Designing a minibinder against SsgA

A phenylalanine sits in a loop of the sporulation protein SsgA from Actinomycetota, between a set of strands and a helical tail rich in leucine and acidic residues. What would a binder need to offer such a surface? All structures and binding effects here come from a prediction model, and none from the laboratory.

The target: MSVIDDVDLRLVVPGDEGVQLTATLRFEASDPFAVEATFRAGAESISWVLGRDLLADGLHGDCGEGDVRVWPTVDRGRHVVMLQLSSPDGSALLAADATGLDAFLRRTYEAVPLGFEGDHLDLDSVVAKLLT

The starting binder: MEPYRVIYQFVLVRLPDGRFGVRAPRADPSFVSPTDARTVDELVEKFRRKGLTVTVEPDPRRRRTRLDVEGRGRLLRLYLFDR

Structure prediction before any mutation:
Amino acid sequence: MSVIDDVDLRLVVPGDEGVQLTATLRFEASDPFAVEATFRAGAESISWVLGRDLLADGLHGDCGEGDVRVWPTVDRGRHVVMLQLSSPDGSALLAADATGLDAFLRRTYEAVPLGFEGDHLDLDSVVAKLLT
Amino acid sequence: MEPYRVIYQFVLVRLPDGRFGVRAPRADPSFVSPTDARTVDELVEKFRRKGLTVTVEPDPRRRRTRLDVEGRGRLLRLYLFDR
């Protein structure tokens, strides 16, 4: 069971209007703790896997630490969720449409409700994903 | 190919039988998936035996311990809170 949707967002560039992008968000019930976000730039794409609950918490308050921080704000008169993504190669700041992200997340919680992730949680299975 | 960062975050809890269980951070505390492990050292040994990098970071200010388990550009982060 998959939930897939596109969410509009803007790459924030200091002193500039930034770049409008679309991210494809993918959720699989077989891994209900994760959302894959694929950002496209021309012919290339970059994917991040983000915690579902982290994104949901980020709709309501500042959360996350280290490589991923998420918080809600108003950007250019619109409700957005900020995503600060960091890697050894650098960092990016993205302003995602809050309504679209919220709608996507609601669909994922309809597929696998909060508190029912335990049917899909197996520590050994998650650890196996770190080995592939 | 550029590695992407995968971060799984869970809470590690103690079950009445002495084993650790795992739950999602937002899940009801009663919805816990049990593991075979009874101590942090057992978890660390298990992960390291599989070739994973394990970092244990106590944080007394937040009253928790963070375990970071990393392999192939992916990160599993487990929080164990003080009772």

This binder, which the model cannot place confidently, is our first baseline. Each mutant swaps binder residues and is compared with the baseline, the best design so far.

Q: What happens with R to Q at position 5, F to E at 10, R to E at 23 and R to S at 26?

A: The mutant underperforms in silico. Two loop arginines go and two strand positions turn acidic, but neither design has a reliable pose to explain the result.

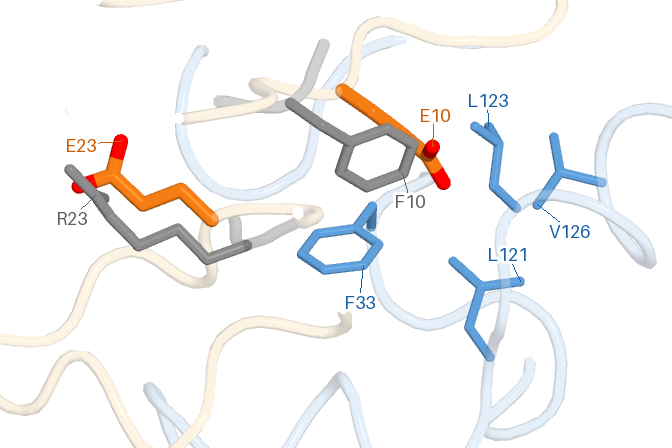
F to E at 10 and R to E at 23 (old side chains gray, new orange), with target F33, L123 and V126 in blue. These views use one predicted model apiece and draw its polar contacts as dashes; a bond that most other predictions lack is treated as absent in the text.

Q: And R to Y at position 26 alone?

A: This loop swap is predicted to weaken binding. Placement remains too uncertain to say why.

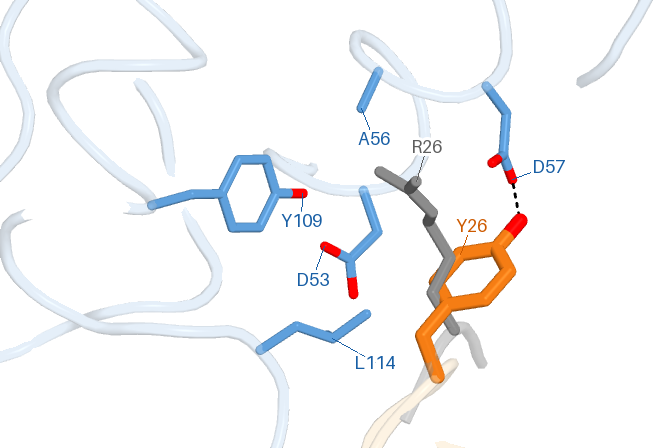
R to Y at 26, with target D53, Y109 and L114.

Q: How about F to R at position 31 and T to D at 35?

A: The modelled interface improves, and both loop swaps are kept. A pose emerges with R31 against the target's D119, a plausible charge match, although D35 sits near the like-charged target D124.

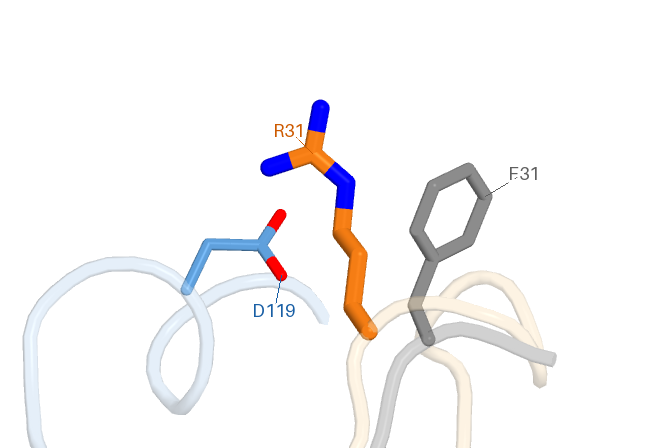
F to R at 31, with target D119.

Q: What of Y to L at position 4, R to Y at 26, D to Y at 35 and D to E at 41?

A: Together they outperform in silico and enter the baseline. Y4 only grazes the target, whereas L4 hydrogen-bonds to its D67, backbone to backbone. Position 26 moves from target G115 to L114. Y35 packs against target L123 and hydrogen-bonds to D124, probably relieving repulsion, while helix position 41 makes no lasting contact. Y26 loses on its own in the starting binder, so it may depend on context or simply be carried along.

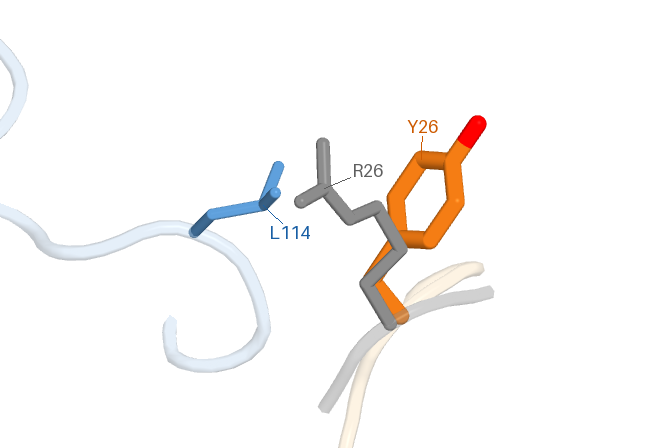
R to Y at 26, with target L114.

Q: What is the effect of I to L at position 7?

A: Predicted binding weakens sharply. On the first strand, I7 rests against target F33, A34 and V49, while leucine only brushes F33. Isoleucine's branching near the backbone may suit both strand and surface.

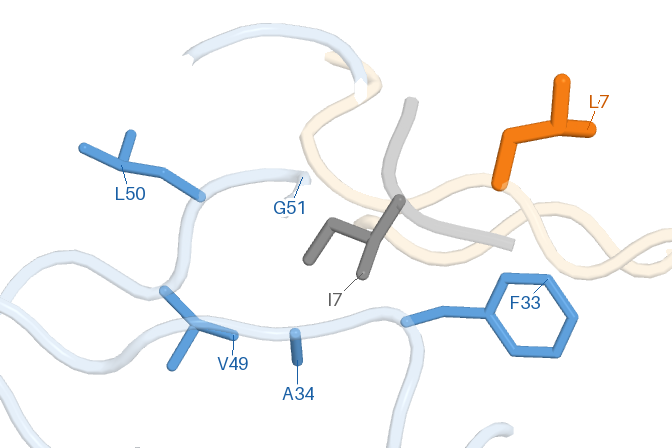
I to L at 7, with target F33, A34 and V49.

Q: Suppose we try R to Q at position 5, Y to F at 8 and V to A at 22?

A: The modelled interface deteriorates greatly, leaving no dependable pose. In the baseline, R5 lies against target W48 and V68, Y8 hydrogen-bonds to target D31, and V22 meets target L123. Losing the hydroxyl or the packing could be responsible.

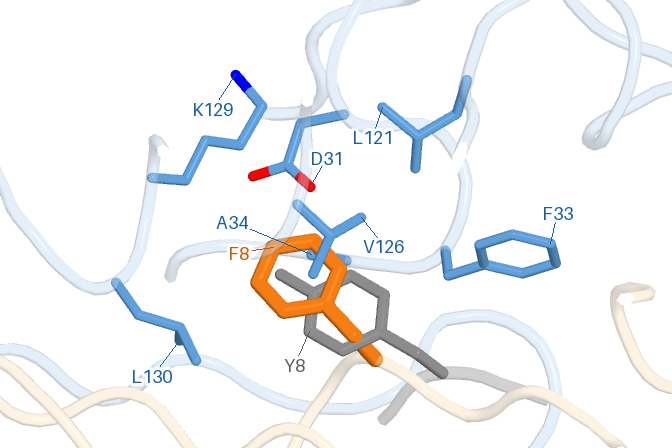
Y to F at 8, with target D31, F33 and V126.

Q: What about L to I at position 4, V to L at 6 and R to L at 74?

A: This mutant is more likely to bind, by the model, and becomes the baseline. I4 keeps the backbone pairing with target D67 and adds G66, while position 6 shifts from target E65 to A34. Strand residue L74 settles against target K129 and L130, which arginine only skims. Closer nonpolar packing may help, though no swap is isolated.

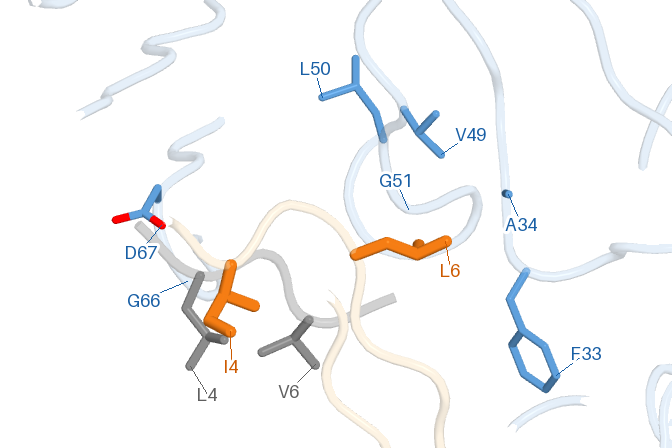
V to L at 6 and L to I at 4, with target A34, G66 and D67.

Q: And L to R at position 6, F to M at 10 and L to I at 74?

A: It underperforms badly in silico. R6 forms a salt bridge with target E36, but the pose shifts and the pairing with target D67 breaks. M10 loses phenylalanine's contacts with target F33 and L123, while I74 keeps leucine's partners. The new bonds apparently cannot replace the old arrangement.

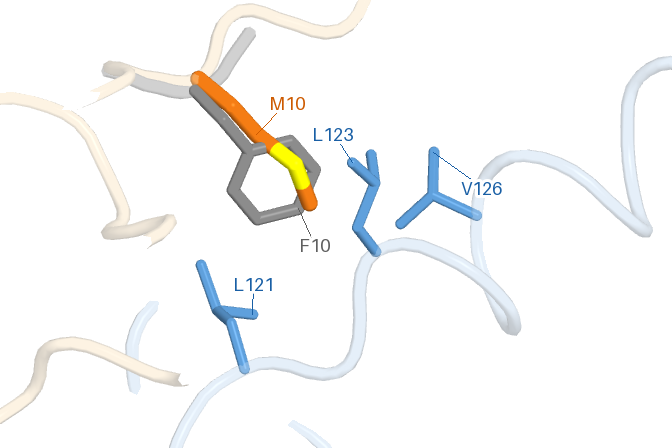
F to M at 10, with target L121, L123 and V126.

Q: What does R to T at position 72 do?

A: Predicted binding is about the same, so R72 stays. Threonine gives up most of this loop residue's contact with target L130, L131 and T132. Binder L76 now reaches L130, perhaps compensating.

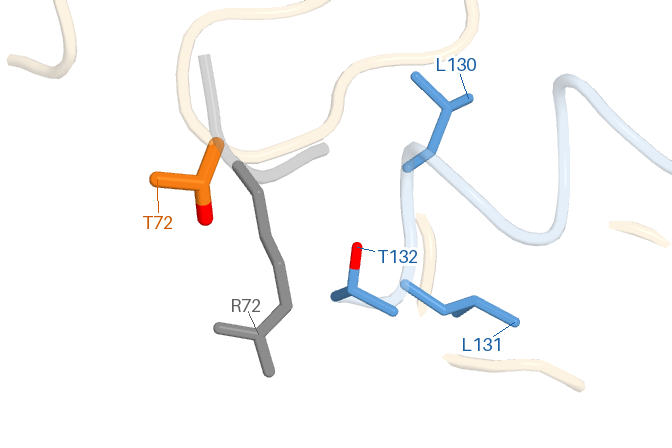
R to T at 72, with target L130, L131 and T132.

Q: How does K to Y at position 50 fare?

A: It roughly ties in silico and is not kept. Both side chains reach from the helix to target V127 and L131, so lysine's carbon chain may suffice.

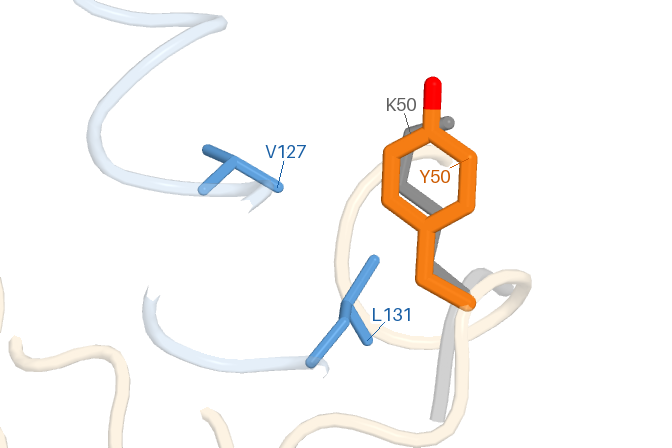
K to Y at 50, with target V127 and L131.

Q: What follows from F to W at position 10, A to I at 24 and L to E at 52?

A: Binding becomes far less likely, by the model, and the pose uncertain. Larger residues may crowd target F33 and G115, where the baseline's F10 and A24 sit, and glutamate seems ill suited to L52's place against target L130 and L131.

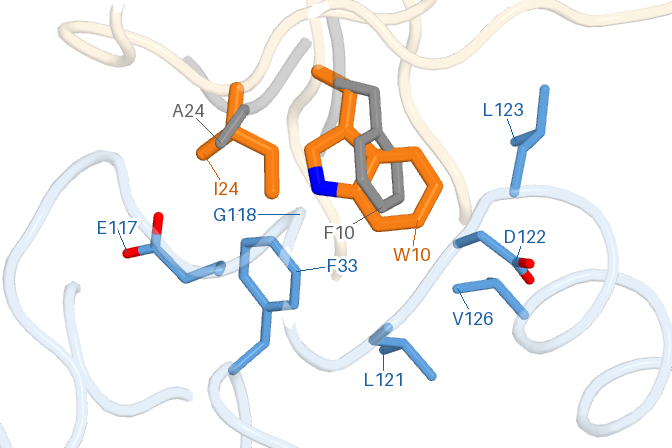
F to W at 10 and A to I at 24, overlaid on the baseline pose with target F33, E117 and L123.

Q: What if we combine I to Y at position 4, L to V at 6, Y to R at 26 and Y to L at 35?

A: The modelled interface deteriorates severely. V6 and R26 still touch the target, but Y4 loses the backbone bonds to its D67, and L35 cannot hydrogen-bond to its D124. Those losses are plausible causes.

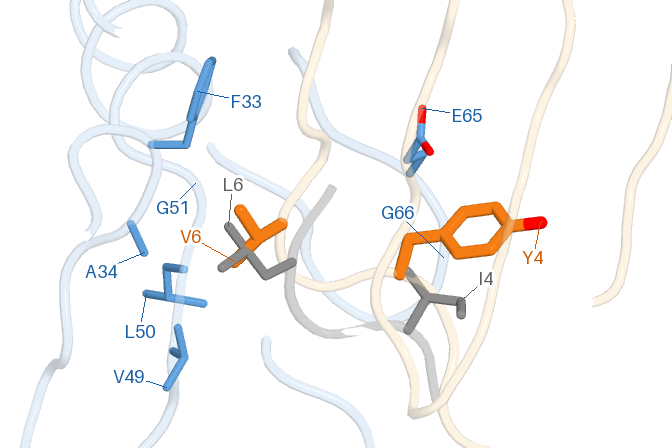
L to V at 6 and I to Y at 4, with target F33, A34 and G66.

Q: Or I to D at position 4, Y to F at 35, L to P at 52 and R to K at 72?

A: These are predicted to weaken binding greatly, with no trustworthy placement. D4 might repel target D67, F35 lacks the hydroxyl for target D124, and proline could distort the loop beside target L130 and L131.

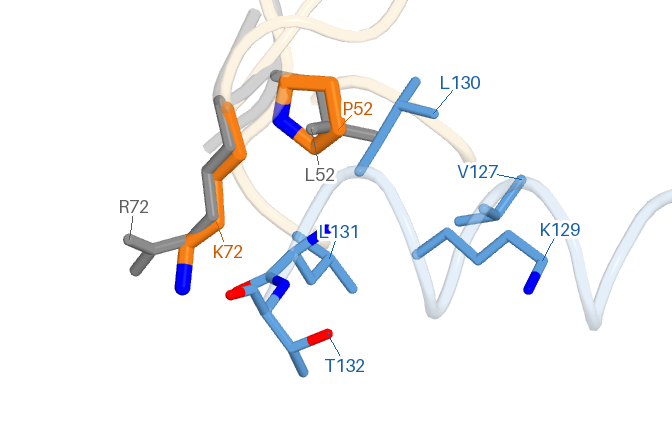
R to K at 72 and L to P at 52, overlaid on the baseline pose with target L130, L131 and T132.

Q: What comes of E to R at position 70?

A: Little changes in silico, and E70 stays. Either strand residue merely grazes target L130, which may explain why charge matters so little.

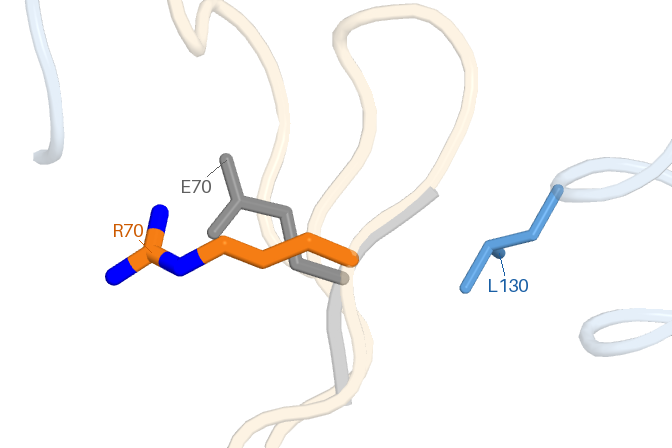
E to R at 70, with target L130.

Q: And A to R at position 24?

A: The mutant is much less likely to bind, by the model. Alanine nestles against target G115. Arginine forms salt bridges with target D53 and E117, but binder Y8 and Y26 lose target K129 and L114, respectively. Its bulk probably disturbs the surrounding fit.

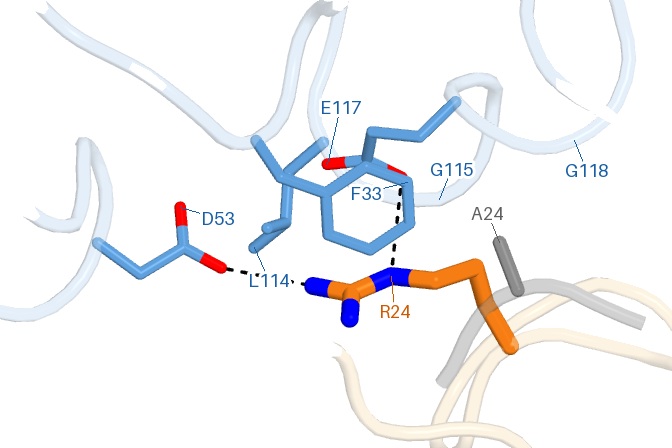
A to R at 24, with target D53, G115 and E117.

Q: What of I to R at position 4, G to S at 71 and L to W at 74?

A: Predicted binding falls steeply, and the pose becomes unreliable. Arginine may disturb the pairing with target D67, serine may strain a backbone suited to glycine, and tryptophan may crowd target K129 and L130.

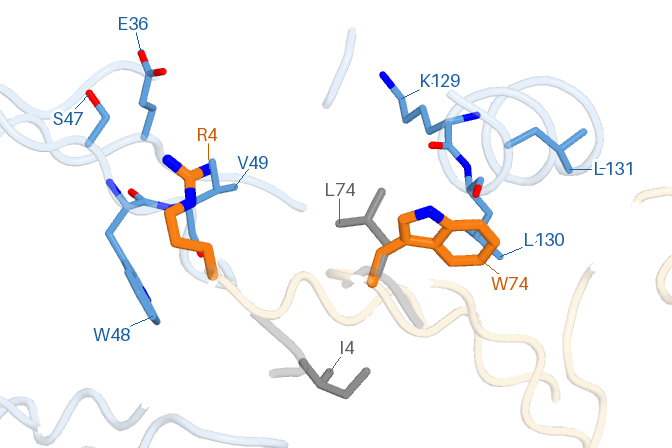
I to R at 4 and L to W at 74, overlaid on the baseline pose with target W48, K129 and L130.

Q: How about P to S at position 3, A to Q at 27, R to F at 31 and R to L at 72?

A: The mutant underperforms heavily in silico and has no clear pose. The old loop residues meet the target at D67 and P88, at G115, at D119 and along the tail, respectively. Removing the salt bridge from R31 to target D119 is one suspect among several.

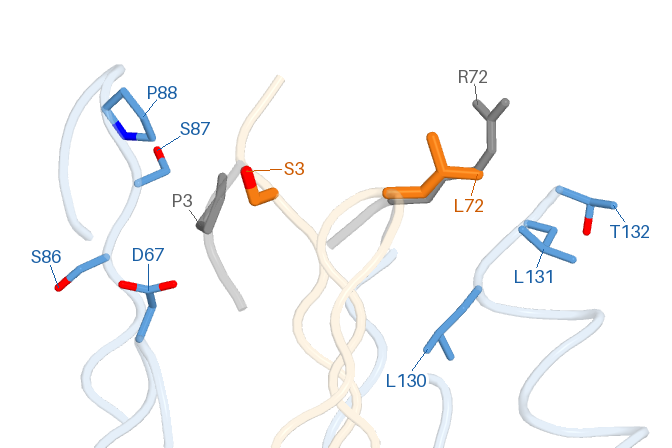
R to L at 72 and P to S at 3, overlaid on the baseline pose with target D67, P88 and L131.

Q: What does R to W at position 5 do?

A: It is predicted to strengthen binding, and is kept. Arginine only skims target V49 and L50. Tryptophan reaches from its loop to target W48, D67, V68 and L85 and hydrogen-bonds to the backbone of S86. Its broad ring and NH group seem well matched to this largely nonpolar patch.

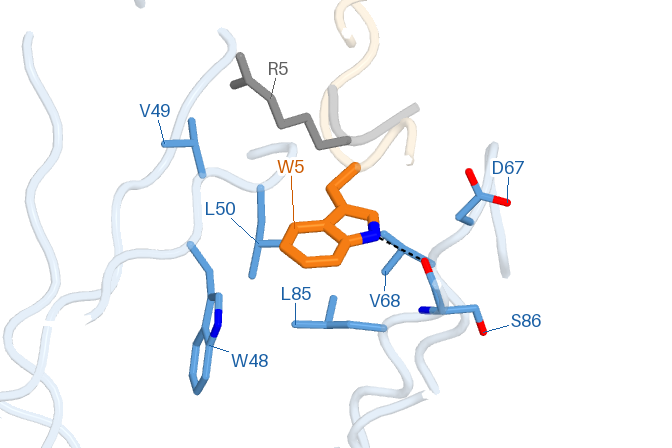
R to W at 5, with target W48, V68, L85 and S86.

The W5 mutant is the overall best, far outperforming the start in silico: MEPIWLIYQFVLVRLPDGRFGVRAPYADPSRVSPYDARTVEELVEKFRRKGLTVTVEPDPRRRRTRLDVEGRGLLLRLYLFDR

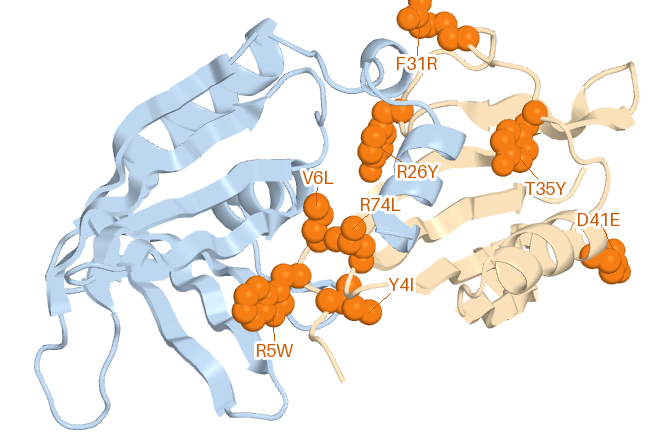
The final complex, with the target pale blue, the binder pale orange and changed side chains as orange spheres.

The predictions favor a binder that pairs its backbone at position 4 with target D67, followed by tryptophan at 5 and nonpolar residues at 6 and 7, with isoleucine preferred at 7. Aromatic Y8 and F10 cover target F33 and V126. R31 and Y35 offer a positive charge and a hydroxyl to target D119 and D124, while leucines at 52 and 74 meet the target's tail around L130. Positions 50, 70 and 72 tolerate the single swaps tried. The predictions argue against bulk at 24, and against gaining salt bridges at the cost of existing packing or backbone bonds.